Student: The target is an FHA domain-containing protein from Bacillota.

Target sequence: MNLDDLESVITKFWEGIFRKGKRPIQPVEMARALVREMIVQRRVSVSRVYVPNIFEVSLSENDFQTSAPLHGALCEELAVYVKNKAREKEYTLIGRPTVSFIEDGSLELGDITIKSSFSAELPLEEQSEHIFREEPSDNTMIFDKKETQAVASGRSYRIAVVSGPDQGKSIFVQSNESYYIGRKSTNHLALTDINASREHVRLEKNGDLLQLIDMDSKNGTFVDGIRIEHYDLNIGDEFMIGENLFRVEGS

Starting minibinder: MSIEEIKRRQEERRNQRQFFRLGRRFRRKNGFAAFLYLYSQFQEVKRFAGLEAMAEFLELLEELLQ

This is the structural model for those sequences.
Amino acid sequence: MNLDDLESVITKFWEGIFRKGKRPIQPVEMARALVREMIVQRRVSVSRVYVPNIFEVSLSENDFQTSAPLHGALCEELAVYVKNKAREKEYTLIGRPTVSFIEDGSLELGDITIKSSFSAELPLEEQSEHIFREEPSDNTMIFDKKETQAVASGRSYRIAVVSGPDQGKSIFVQSNESYYIGRKSTNHLALTDINASREHVRLEKNGDLLQLIDMDSKNGTFVDGIRIEHYDLNIGDEFMIGENLFRVEGS
Amino acid sequence: MSIEEIKRRQEERRNQRQFFRLGRRFRRKNGFAAFLYLYSQFQEVKRFAGLEAMAEFLELLEELLQ
Repeated sequence: MNLDDLESVITKFWEGIFRKGKRPIQPVEMARALVREMIVQRRVSVSRVYVPNIFEVSLSENDFQTSAPLHGALCEELAVYVKNKAREKEYTLIGRPTVSFIEDGSLELGDITIKSSFSAELPLEEQSEHIFREEPSDNTMIFDKKETQAVASGRSYRIAVVSGPDQGKSIFVQSNESYYIGRKSTNHLALTDINASREHVRLEKNGDLLQLIDMDSKNGTFVDGIRIEHYDLNIGDEFMIGENLFRVEGS
Repeated sequence: MSIEEIKRRQEERRNQRQFFRLGRRFRRKNGFAAFLYLYSQFQEVKRFAGLEAMAEFLELLEELLQ
């Protein structure tokens, strides 16, 4: 079957999940509604497709109150979801995506309404003389501290292939250094899977921190089904390269 | 951790293993791009919809392999 046929089947699956009786709004319904709003509100220019980056999710009183303890985590998770979907579709986000929840007493249980906006003016073909004051510095300069190193012996890890063509292979990550995974025989973990790049990822260990970094691979690196460029791994996490599923274990 | 949480995690891992078993068959028939899409959707089901939905997704995948 082609990809369009598969997408249709999967859409019907999700519709079936949604129709299983009246119930509180579920996170998957929020995620799909956000992507729909992003697509609907896209603005096409000569060279790029721009999408909104600010999303306000209105929930019924009951759904809002029930989910309230989780709003922080959900907002972060949904923002990452939107960012990754925009990347998949090659859409341009004008700024960092943000998701917020609003209580709306006019909504019934399970209902959702989304409003979206752009955090800055779009740089369309010189249609306007407007200059965004916040666009580049506001979104690029919010950073967490990235590596000030403290070279300390930290937790050791075992990275194991738990499923796929290379199942059973593993490496120990004990020293604070870089470890490479890919098809090239000189990698610390050499893969036979033709869907992996020759140098696919590297693992950077710095004390207790273990970072997974995609090396501009052809097919991508996936955590929980989401394509990533960088990801901070924890024990128990899994990631996929090609058809191989890897698991992070403590040693 | 409760006995119920242990059983839930065990069933989740079992569903994940079943996905990769069926998914490799699906990949051989339909190609790698279709497999990646299927994997991303299965992970969304795991993340957002839970164990019953995972089992339903696996049933769908079995049907697609018929």

Tutor: Every structure and binding outcome here comes from computation, not measurement.

Student: The first trial is F48M. What does the binder's F48 touch?

Tutor: It rests against target P27, V28, A31 and Y81. Predicted affinity holds steady, so the start remains the current lead. Methionine only grazes target W14 and F18, and binder E44 loses its bonds to target Y81 and K85, suggesting this patch contributes little.

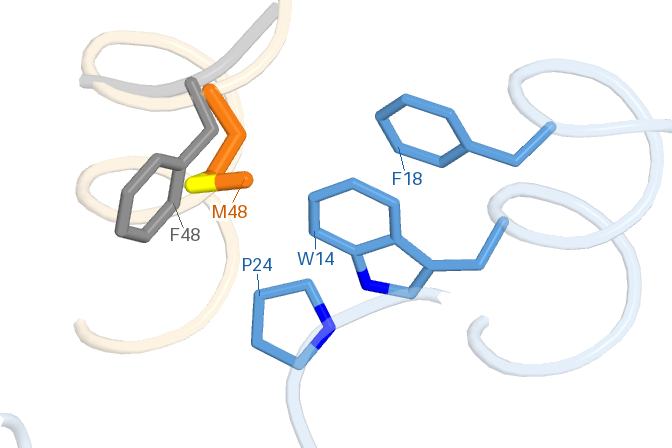
F48M near target W14 and F18, with the old side chain gray, the new one orange and target residues blue. Only one of the repeated predictions is pictured each time, with dashes for its possible hydrogen bonds; the description keeps to bonds found in a majority of the models.

Student: What about Q16L, A34R and F35L together?

Tutor: Q16 hydrogen-bonds to target E238, A34 brushes target L3 and L6, and F35 skims target M240. Predicted affinity decreases, and no reliable pose emerges. Losing a hydrogen bond or putting a charge beside leucines could each hurt.

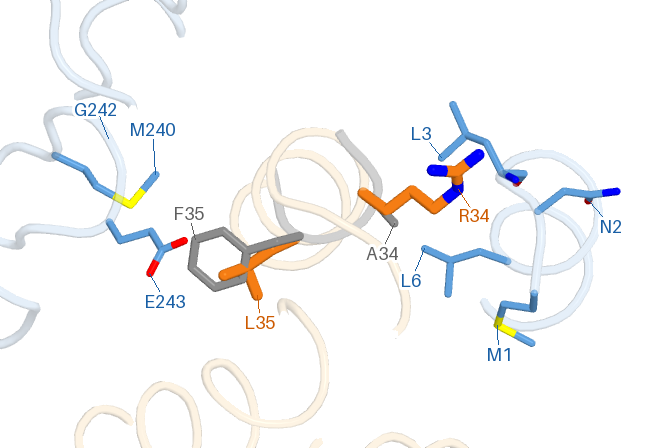
A34R and F35L with target L3, L6 and M240.

Student: And L36Q, where the leucine lies against target F222?

Tutor: The variant is predicted to bind about as well, and the current lead stays. Glutamine keeps that contact, so the position seems to tolerate some polarity.

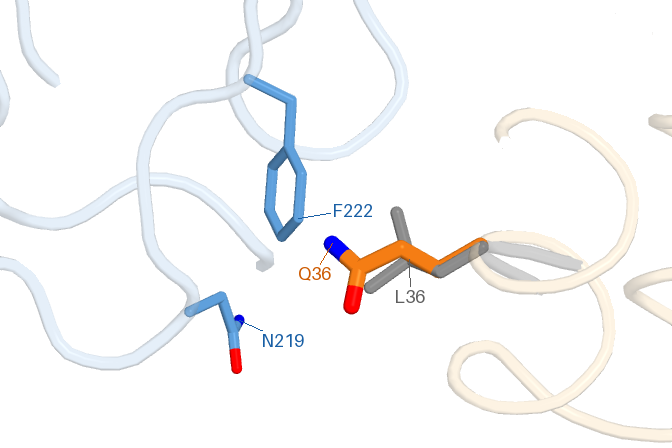
L36Q beside target N219 and F222.

Student: Next come F35Y, Y37M and L60K.

Tutor: F35 skims target M240, Y37 lies along target L3, L6, E7 and I10, and L60 meets target V9 and F13. Predicted affinity decreases sharply, with no dependable pose. Removing a broad ring and adding a charge may both disrupt packing on this hydrophobic helix.

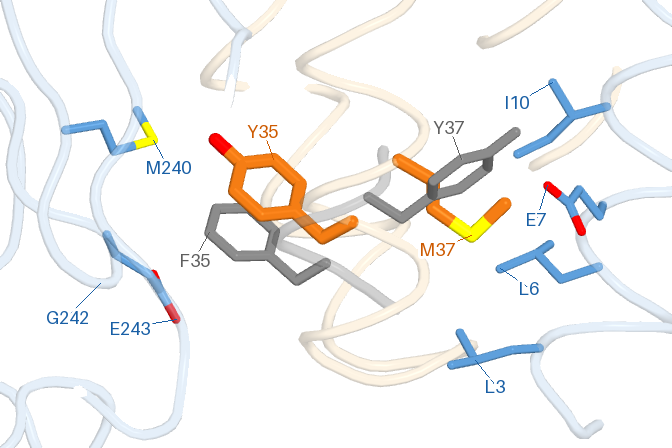
Y37M and F35Y with target L3, L6, I10 and M240.

Student: How do S40Y, E44N and L60Q fare?

Tutor: S40 grazes target G225, E44 touches target W14 and bonds to Y81 and K85, and L60 covers target V9 and F13. The design is predicted to bind far worse and cannot be placed confidently. Tyrosine may crowd the G225 loop, or glutamine may suit the hydrophobic patch poorly.

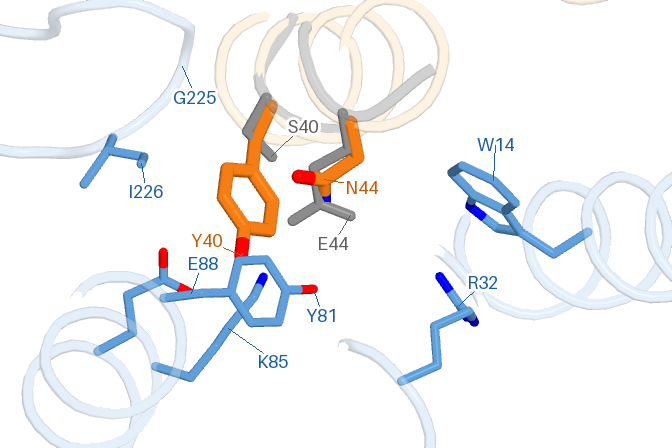
E44N and S40Y with target W14, Y81, K85 and G225.

Student: N30 hydrogen-bonds to the backbone of target M1. What does N30S do?

Tutor: Predicted affinity is essentially unchanged, so the start is still the current lead. Serine makes the same bond, which probably explains the tie.

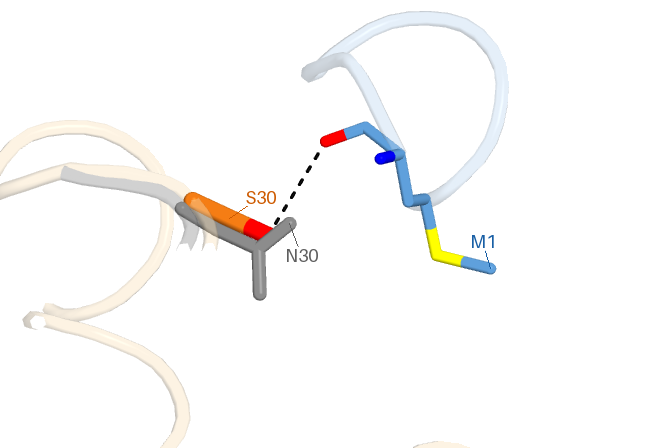
N30S beside target M1.

Student: What happens with F32Y?

Tutor: F32 sits among target loop residues N195, N219, G242 and E243. Predicted affinity increases, making this the current lead. Tyrosine keeps the packing and adds a hydrogen bond to the backbone of G242, so its hydroxyl likely suits these polar surroundings. Binder E44's bonds to target Y81 and K85 disappear, apparently at little cost.

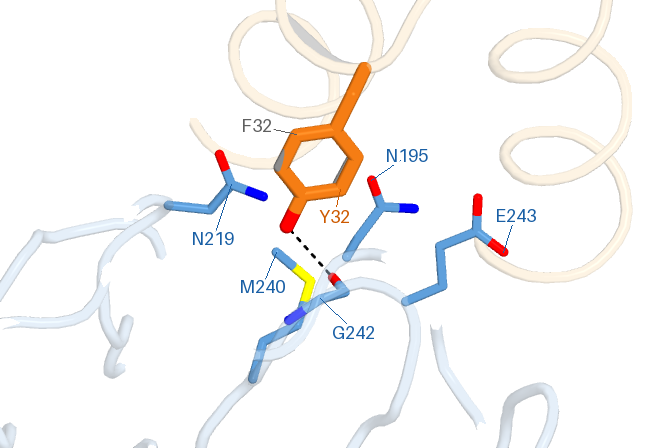
F32Y among target N195, N219, G242 and E243.

Student: Then Q43T, R47Y and E56T?

Tutor: Q43 lies on target D224 and G225, R47 bonds to the D224 backbone, and E56 touches target F13 and forms a salt bridge with K20. The variant is predicted to bind worse. Both T43 and Y47 hydrogen-bond to D224, but the G225 contact and the salt bridge vanish, possibly outweighing that.

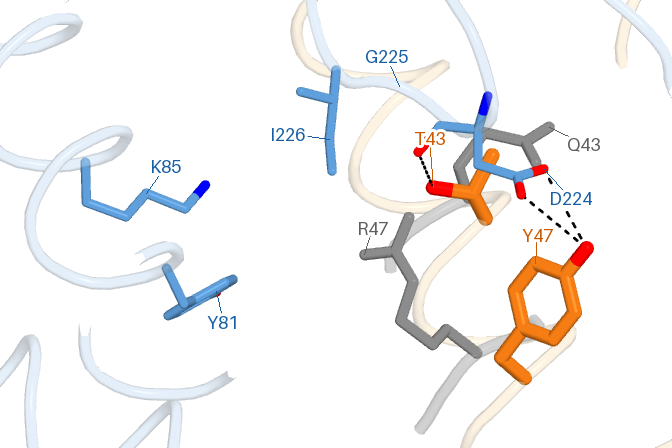
R47Y and Q43T with target D224, G225 and I226.

Student: How about F20Y, where the ring rests on target M240 and L245?

Tutor: Predicted affinity decreases. Tyrosine keeps both contacts, but binder Q16 loses its hold on target E238 and L245. The hydroxyl may fit this hydrophobic spot poorly and disturb its neighbor.

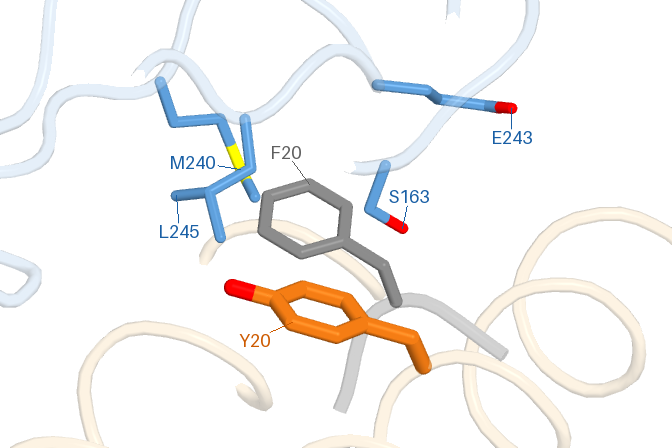
F20Y with target S163, M240 and L245.

Student: What do Y39W, F57L and L60Q do?

Tutor: Y39 contacts target F222, G225 and M240, F57 contacts target I10 and F13, and L60 contacts target V9 and F13. This combination is predicted to bind worse. W39 trades F222 and G225 for L245, L57 loses I10, and Q60 hardly reaches F13. Binder R24's bond to target S163 also goes. Thinner hydrophobic packing is one plausible cause.

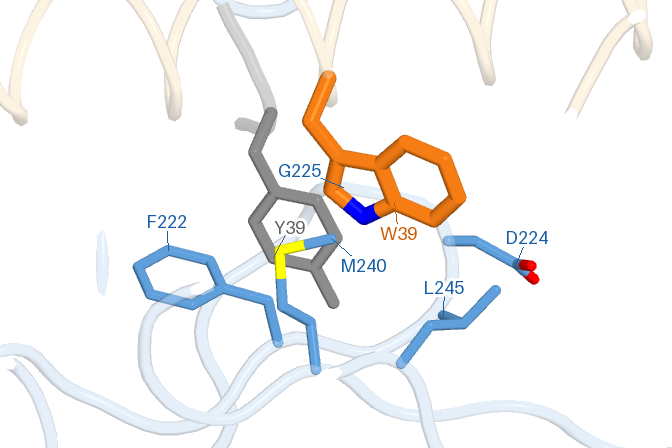
Y39W with target F222, G225, M240 and L245.

Student: And F20P, N30L and L36Y?

Tutor: F20 sits on target M240 and L245, N30 bonds to target M1, and L36 touches target F222. Predicted affinity decreases. The binder shifts, and although L30 rests on M1, neither P20 nor Y36 keeps a stable contact. Proline may distort the first helix, though its effect isn't isolated.

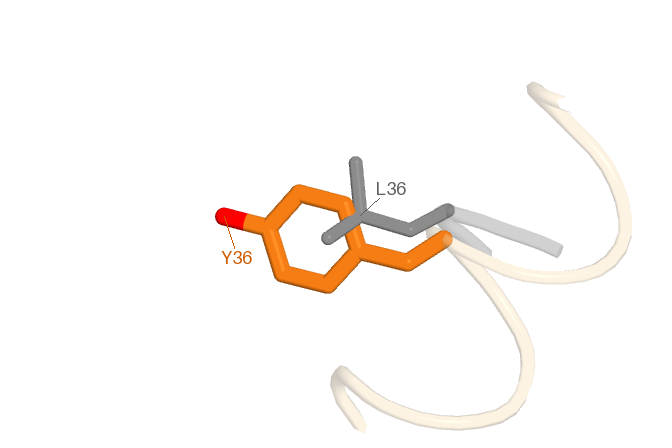
L36Y, with no target residue near enough to draw.

Student: V45 nestles against target F13 and W14. What about V45F?

Tutor: It is predicted to bind worse. The ring also reaches target I17, but binder F26 loses target L6 and binder F57 loses target I10. The extra bulk perhaps props the helices apart.

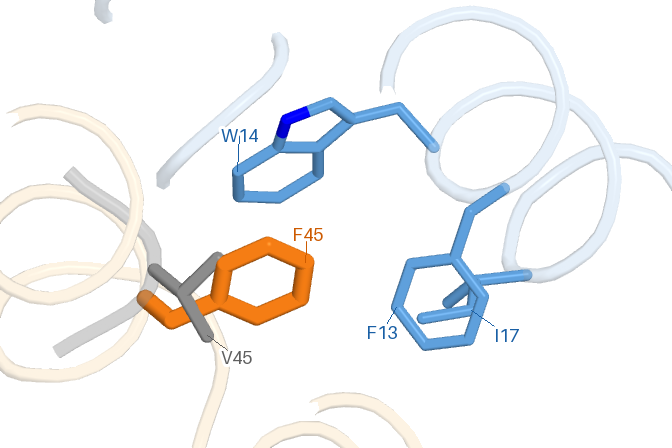
V45F with target F13, W14 and I17.

Student: Next are N30Y, L36I and F48N.

Tutor: N30 bonds to target M1, L36 meets target F222, and F48 now leans on target Y81. The design is predicted to bind better and becomes the current lead, retaining F32Y. Y30 lies against M1, I36 keeps F222, and N48 has no lasting contact. Binder S40 gains a hydrogen bond to the target's G225 backbone. Better seating there may help, but no single substitution can be credited.

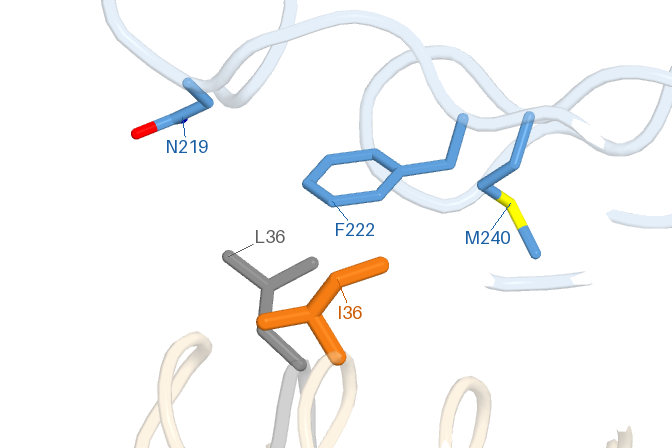
L36I with target N219, F222 and M240.

Student: What follows from A33V, Q41F and A53T?

Tutor: A33 brushes target L3, Q41 touches target I10 and hydrogen-bonds to W14, and A53 grazes target F13 and I17. Predicted affinity decreases greatly, leaving no trustworthy pose. All the replacements are bulkier and may crowd the target helix, and phenylalanine cannot make glutamine's hydrogen bond.

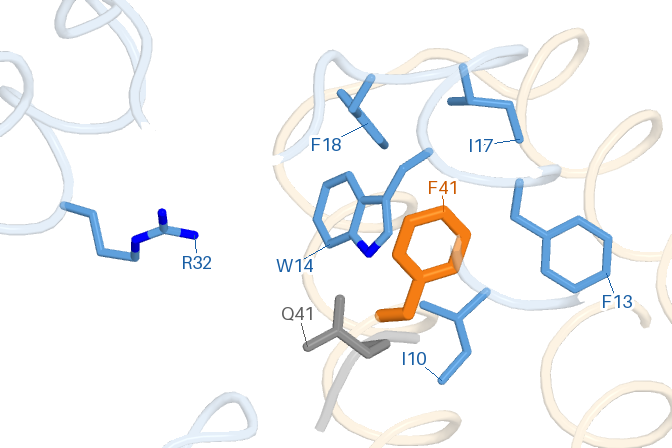
Q41F with target I10, F13, W14 and I17.

Student: And R24N, where the arginine hydrogen-bonds to target S163?

Tutor: That is predicted to bind far worse. Asparagine loses the bond and only skims target E243. Arginine's reach, or its charge near that glutamate, may matter, though the contacts alone hardly explain so large a drop.

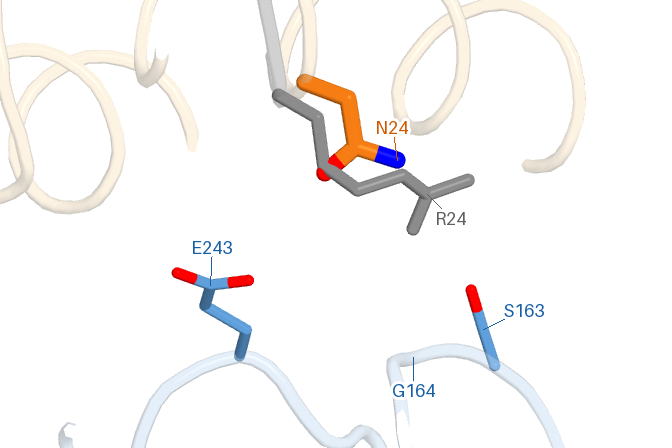
R24N with target S163, G164 and E243.

Student: What about F20L, S40Q and Q43M?

Tutor: F20 contacts target S163, M240 and L245, S40 bonds to the target's G225 backbone, and Q43 lies on target D224 and G225. Predicted affinity increases, giving a new current lead. L20 keeps only L245, M43 preserves its predecessor's contacts, and Q40 keeps the bond while reaching target F222. Fuller coverage of that loop may help, but the individual effects are unresolved.

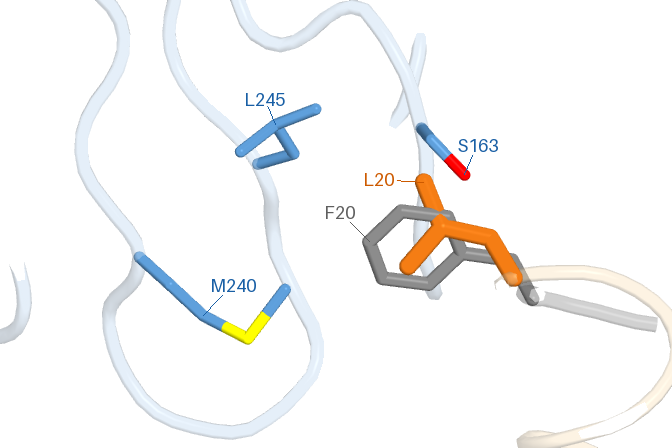
F20L with target S163, M240 and L245.

Student: Which design is best overall?

Tutor: This one, carrying F20L, N30Y, F32Y, L36I, S40Q, Q43M and F48N. It is predicted to bind far better than the start, with a confidently modelled interface.

Final sequence: MSIEEIKRRQEERRNQRQFLRLGRRFRRKYGYAAFIYLYQQFMEVKRNAGLEAMAEFLELLEELLQ

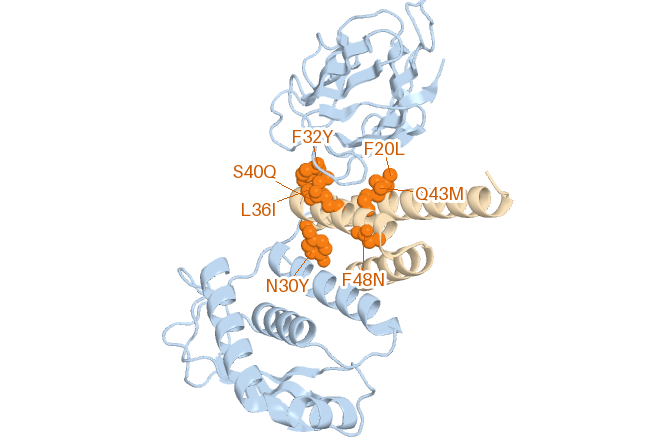
The final complex, with the target pale blue, the binder pale orange and side chains that differ from the start as orange spheres.

Student: So what does this target want from a binder?

Tutor: The predictions favor hydrophobic cover for the target helix bearing L6, V9, I10, F13 and W14. Binder Y37, L38, F57, L60 and a compact V45 supply it, with Q41 hydrogen-bonding to W14.

Across the target's loops, they favor tyrosine at binder position 32, bonded to the G242 backbone. Binder I36, Y39, Q40 and M43 cover the target's F222 to G225 stretch, though their support comes from combined substitutions. Position 20 does best with a nonpolar side chain against target L245. Arginine is favored at 24, although it shows no clear contact in the final model. Position 48 and E44's salt bridge seem dispensable.

The predictions argue against F20Y, R24N and V45F individually. Less certainly, they discourage proline in the first helix, polar residues at 60, and added bulk at 33, 41 and 53.